# Designing a minibinder for Pseudomonas NADH:ubiquinone oxidoreductase

The target is NADH:ubiquinone oxidoreductase from Pseudomonas.

Target sequence: MFNRQKRNQFMPVTARLNGLRAWLLAGGLVALTSLSVHAEDRACTLEGKVNALGTLIDTKDCLVVMNAELPGARLKESCTALAQLAAVGGGGPAKVTYSEKCPSNPQAVCKHFMGQPVDYYYYRRDAELLEKTRKGCGQTGGTWWTP

Starting binder: DEDFEKEIKELEKKSIKRLKKKGKSKAAIKQLKELFKALKKIIKTSNLTEEEKKLIFFIFKNWMNLLTGEN

A model of the two together, with the target as the first chain:
Amino acid sequence: MFNRQKRNQFMPVTARLNGLRAWLLAGGLVALTSLSVHAEDRACTLEGKVNALGTLIDTKDCLVVMNAELPGARLKESCTALAQLAAVGGGGPAKVTYSEKCPSNPQAVCKHFMGQPVDYYYYRRDAELLEKTRKGCGQTGGTWWTP
Amino acid sequence: DEDFEKEIKELEKKSIKRLKKKGKSKAAIKQLKELFKALKKIIKTSNLTEEEKKLIFFIFKNWMNLLTGEN
């Protein structure tokens, strides 16, 4: 019935050709990965000291964009502008890191930040500031999420 | 553009009023005004898209509300 079209008859040929198929697939895959097949950076992490009206607060926040209208290639311009704002008033230079996803182990996330297709992750907020952040998230149309 | 400038101006007025109500110093109010000046400069002088400006404004507004003690 299905027996003579046998270039596809796998088991003997597959066993013998495993090294060759692995080579060809690995070679092809590497070439595709070298052509930037990896996922687009859609997250930026901003960490550093923010001058909160005369008090320096060490912060770490990450935002991730999920909207095609704010593509990851444009994320760098937005996050650079945010870093400039964070430095106003004598804050230290903000460290900006780009990645596909925000770092693991956030304290919390404001999902759909201010009704936008952006999730905002918090890592370095004390209990008072985090509670204010939670209230603000809910009041502005976001959904508060804790691990 | 005009809607953005109106929203920034309204947020600045509200934020200054909050600081004054809390008895914050003139230095704190001056720093707040410098933050708004920096925001306006970035929006006016950058090649940001409308959506990028909106995101930056929303993040800035969130920070202003936290810093001035209103949710």

All structures and outcomes here are computer predictions, not measurements.

## L19N

Problem: What does L19N do in the binder's first helix?

Solution: It is computed to be unfavorable. Leucine packs against target L53, which the polar asparagine only grazes, probably costing hydrophobic contact. The starting binder remains the baseline.

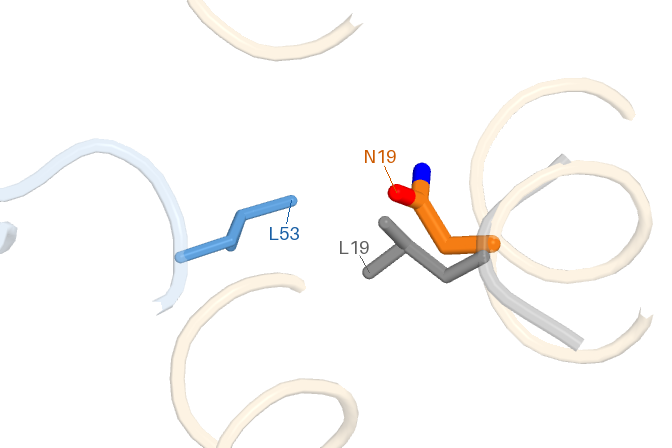
L19N near target L53, with the old binder overlaid on the new pose; old side chains are gray, new ones orange and target residues blue. Only one of the repeated predictions is pictured each time, with dashes for its possible hydrogen bonds; the text follows the consensus of the predictions, so the two can differ.

## I59F

Problem: How does I59F fare in the third helix?

Solution: The predicted effect is negative. Both residues pack against target L82, F113 and Y120, so the contacts do not explain the loss. The ring may fit this site less comfortably.

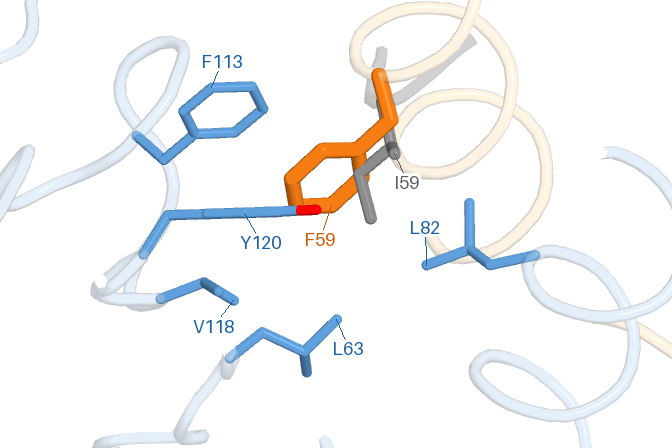
I59F with target L82, F113 and Y120.

## Q31N/E34I/I59L

Problem: What follows from combining Q31N/E34I/I59L?

Solution: The modelled interface deteriorates. Binder Q31 hydrogen-bonds to the backbone of target N51, L53 and G54, and the shorter asparagine loses those bonds. Position 34 still only brushes target V88, and L59 keeps isoleucine's partners. No change can be blamed alone.

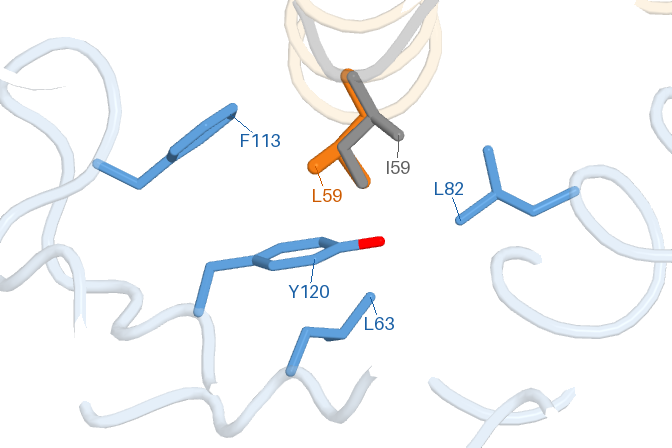
I59L with target L82, F113 and Y120.

## L35Y

Problem: How does the second helix respond to L35Y?

Solution: The change is predicted to stabilize the complex greatly. Tyrosine preserves leucine's packing on target V88 and adds a hydrogen bond to the backbone of target N51. Its ring and hydroxyl appear to suit a hydrophobic patch bordered by available backbone. This variant becomes the baseline.

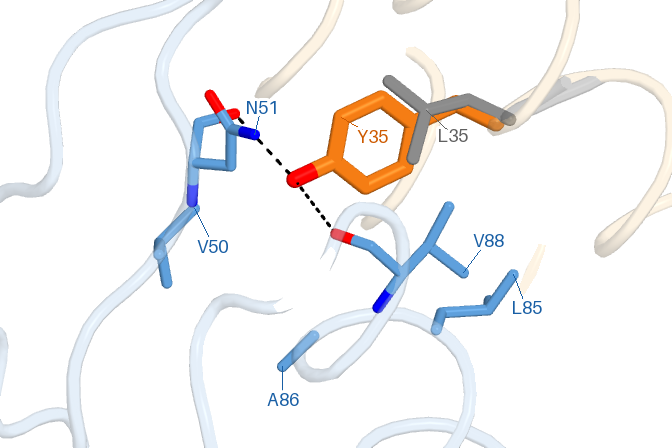
L35Y with target N51, L85 and V88.

## I56F

Problem: What is the effect of I56F in the third helix?

Solution: It is computed to be strongly unfavorable. Isoleucine packs on target L82, while phenylalanine also reaches A81 and L85. Binder L39 meanwhile loses target L85, suggesting that the ring disturbs neighboring packing.

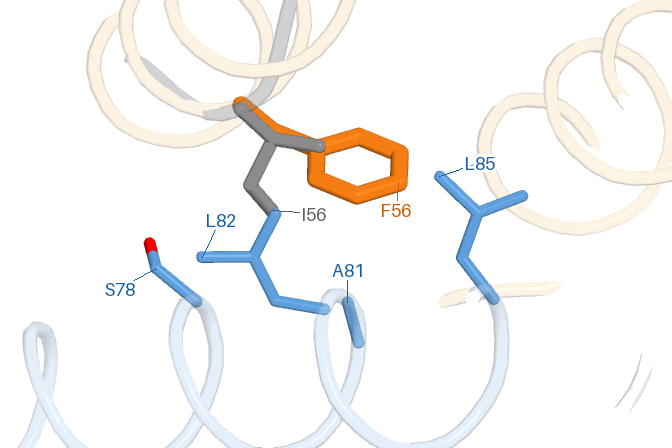
I56F with target A81, L82 and L85.

## L32R

Problem: How does L32R affect the second helix?

Solution: The modelled interface deteriorates sharply. Leucine rests against target L53, but arginine hardly meets it, and binder Q31 stops packing there too. A charged side chain seems poorly matched to this hydrophobic loop residue.

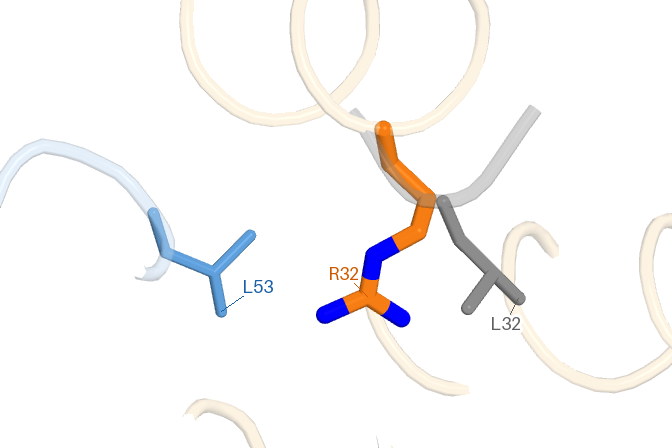
L32R with target L53.

## I56Y/F58Q/N71K

Problem: What happens with I56Y/F58Q/N71K?

Solution: This variant is far inferior by the score. Y56 keeps target L82 and gains hydrogen bonds to S78. Q58 keeps target M114 but trades Q116 for T140, and the binder's last residue remains peripheral. Bulk at position 56 is a plausible cause, given I56F, but is not isolated here.

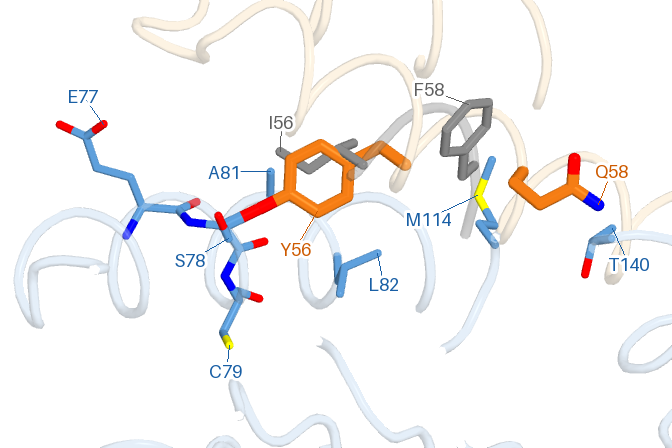
I56Y and F58Q with target S78, L82, M114 and T140.

## E34Y/F58T/W63H

Problem: How do E34Y/F58T/W63H perform together?

Solution: They are predicted to destabilize the complex. Y34 gains packing on target V88, but T58 loses target Q116. Histidine gives up tryptophan's contacts with target I57, T59 and R125 and only skims V50. The two smaller side chains may cost more than the tyrosine adds.

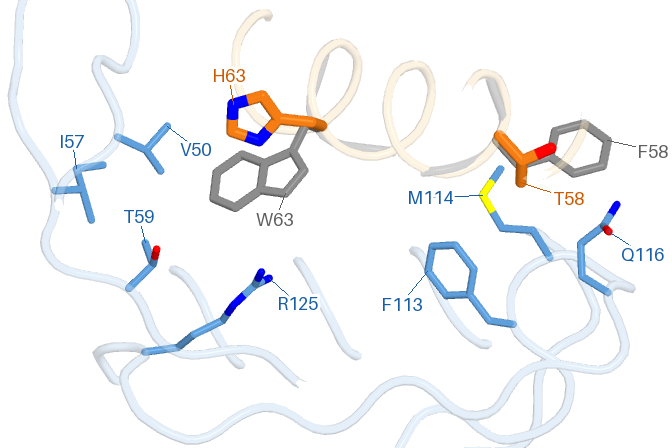
F58T and W63H with target I57, T59, M114, Q116 and R125.

## I42L/I56T/W63L

Problem: What does I42L/I56T/W63L do across the second and third helices?

Solution: The predicted effect is strongly negative. L42 keeps target A81 but loses L85, T56 exchanges packing on target L82 for a hydrogen bond to S78, and L63 of the binder loses tryptophan's contacts. All three shed packing, and their shares cannot be separated.

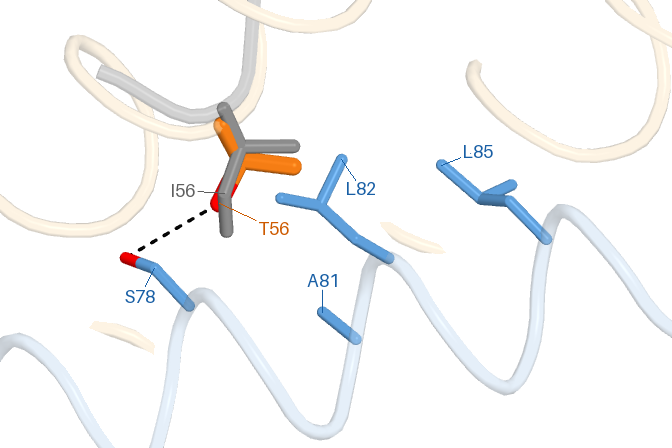
I56T with target S78 and L82.

## W63F

Problem: How does W63F fare on its own?

Solution: It is computed to be roughly neutral. Phenylalanine packs on target V50 in place of I57, T59 and R125, so tryptophan's particular contacts seem replaceable. The baseline keeps W63.

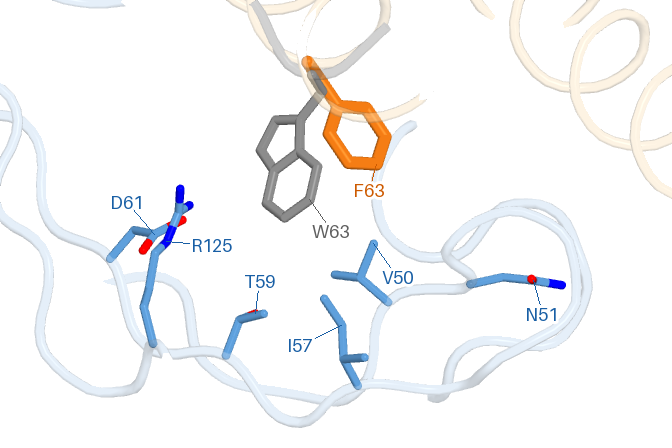
W63F with target V50, I57, T59 and R125.

## E52G

Problem: What results from E52G in the third helix?

Solution: The score is essentially unchanged. Glycine loses the salt bridge to target R74 and the packing on L70 and R74. The bridge may contribute little, or new contacts elsewhere may compensate. The change is not kept.

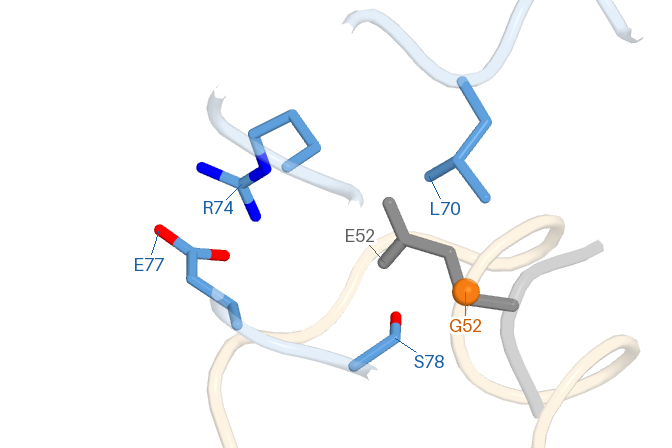
E52G with target L70 and R74.

## A28P

Problem: What does A28P do in the second helix?

Solution: The modelled interface is about as good as before. Alanine and proline both make only glancing contact with target L53, so little is likely at stake. The baseline keeps alanine.

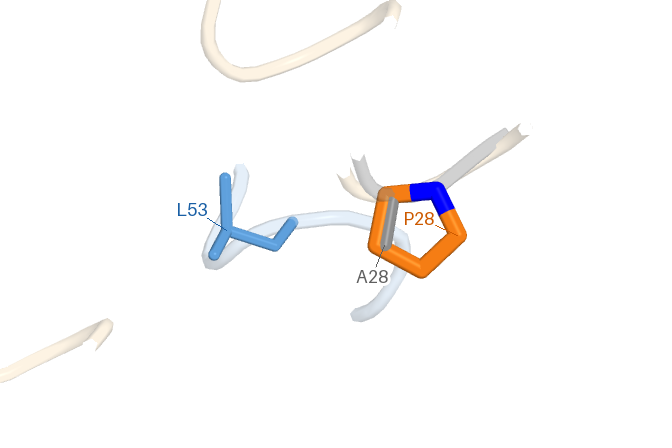
A28P near target L53, with the old binder overlaid on the new pose.

## L66V

Problem: How does L66V play out late in the third helix?

Solution: The modelled interface improves. Valine keeps leucine's packing on target L129 and K132 and adds T133, while binder W63 shifts toward target V50. The shorter side chain may settle better against this target helix. L66V joins L35Y in the baseline.

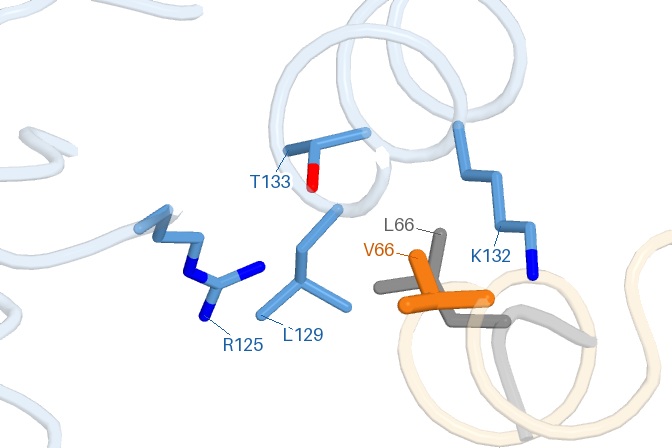
L66V with target L129, K132 and T133.

## E52Q

Problem: What comes of replacing acid with amide in E52Q?

Solution: The predicted effect is negligible. Glutamine loses the salt bridge to target R74 but hydrogen-bonds to that residue's backbone and to target E77. As with glycine, the charge appears dispensable. The baseline stands.

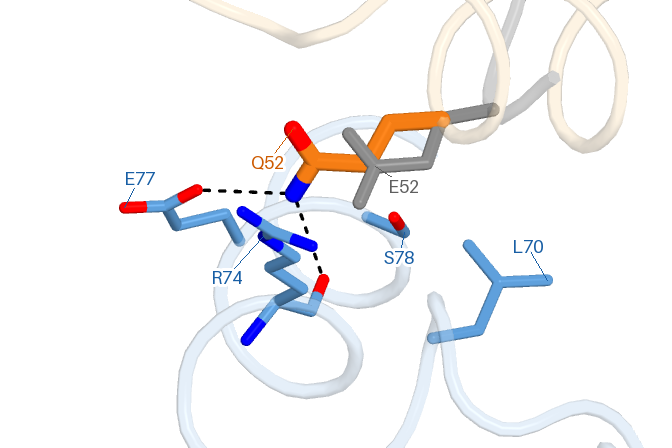
E52Q with target R74 and E77.

## I42P

Problem: How does the second helix respond to I42P?

Solution: The change is predicted to destabilize the complex severely. Isoleucine packs on target A81 and L85, whereas proline merely brushes A81. Lost packing is a likely cause, and proline may also distort the helix.

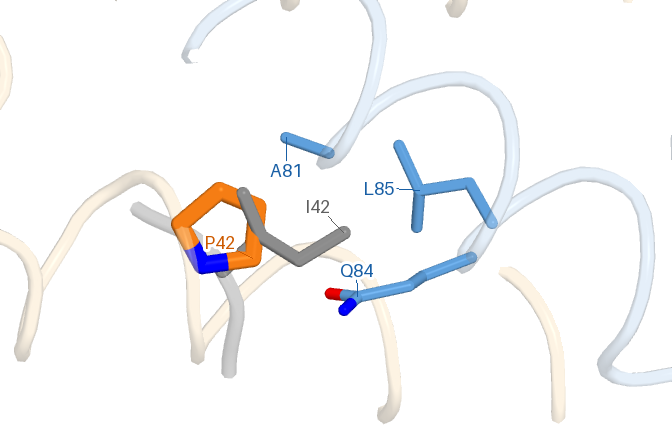
I42P with target A81 and L85.

## Q31I/E51A/E52Q

Problem: What is the joint effect of Q31I/E51A/E52Q?

Solution: The variant is superior by the score. I31 loses a hydrogen bond to target N51 but still packs on N51 and L53. A51 stays against target E69 without glutamate's like charge, and Q52 again bonds to target R74 and E77. Since E52Q alone is neutral, relieved repulsion or a more hydrophobic position 31 may explain the gain, though neither is isolated. All three enter the baseline.

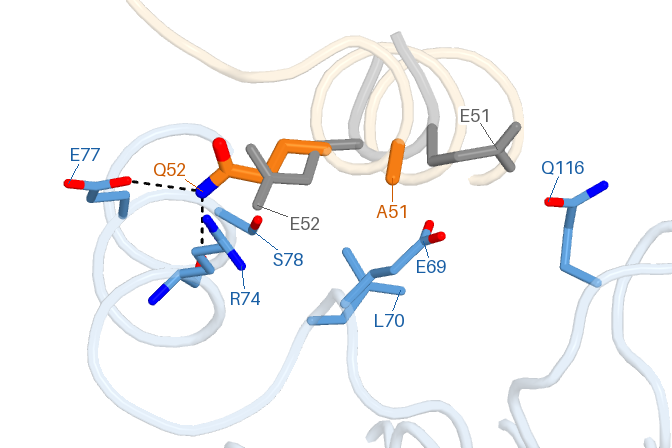
E52Q and E51A with target E69, R74 and E77.

## K37S/F58L/I59V

Problem: How does K37S/F58L/I59V compare with the baseline?

Solution: It is computed to be about equal. Position 37 has no lasting target contact either way. L58 retains target M114 and Q116, and V59 retains target L82, F113 and Y120. Preserved packing probably explains the tolerance. None of the changes is kept.

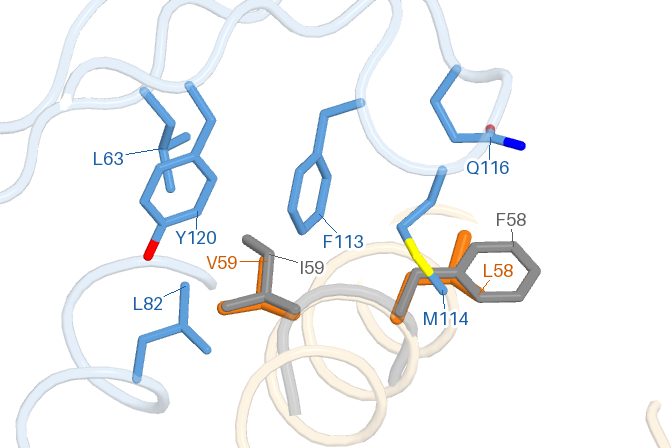
I59V and F58L with target L82, F113, M114, Q116 and Y120.

## A28M/I42M/K54H

Problem: What does A28M/I42M/K54H produce?

Solution: The predicted effect is negative and large. M28 packs on target L53, as alanine does in this baseline, and H54 loses a faint contact with target Q116. M42 keeps target A81 but loses L85, echoing the other replacements of I42, although the combination leaves the cause uncertain.

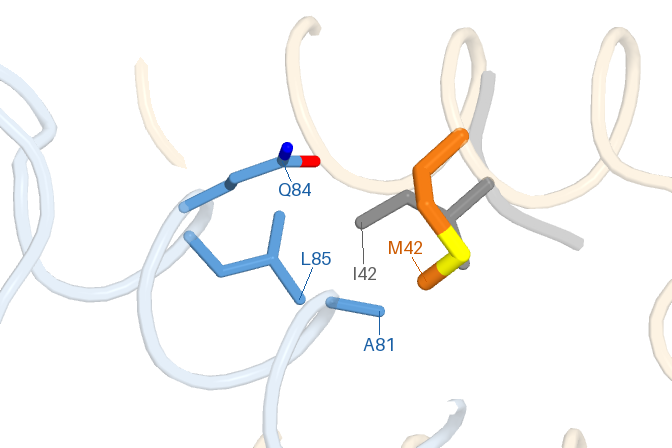
I42M with target A81 and L85.

## The resulting design

The best design carries Q31I/L35Y/E51A/E52Q/L66V. It is far superior to the start by the score, and its interface is predicted with confidence.

Final binder: DEDFEKEIKELEKKSIKRLKKKGKSKAAIKILKEYFKALKKIIKTSNLTEAQKKLIFFIFKNWMNVLTGEN

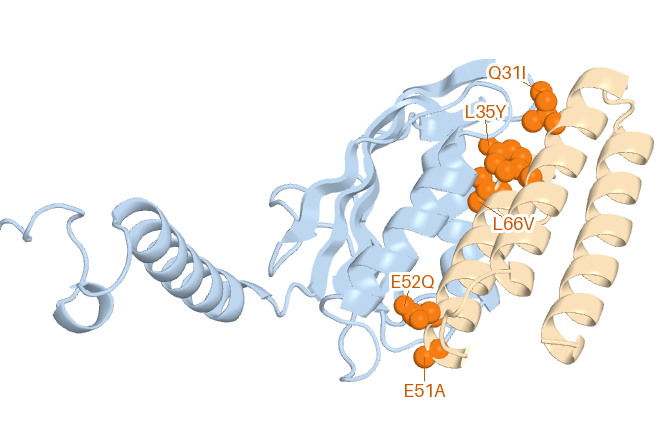
The final complex, with the target pale blue, the binder pale orange and side chains that differ from the start as orange spheres.

## What this target wants from a binder

The predictions favor a largely hydrophobic face, with binder L19 and L32 against target L53 and tyrosine at position 35, packing on target V88 and bonding to the N51 backbone. They favor isoleucine at 42, against target A81 and L85, and at 56, against target L82. Every variant replacing either isoleucine fares far worse, even with added contacts or hydrogen bonds.

At binder position 59, facing target L82, F113 and Y120, the predictions favor isoleucine, with valine tolerated in combination. Phenylalanine or leucine appears to serve at 58, and either tryptophan or phenylalanine at 63. Valine is preferred to leucine at 66, though it is not among the final model's main contacts. Isoleucine at 31 and uncharged residues at 51 and 52 are favored as a set.

The predictions argue against polar or charged replacements at binder positions 19 and 32, aromatic rings at 56 and 59, and proline at 42. They give little reason to preserve the salt bridge to target R74.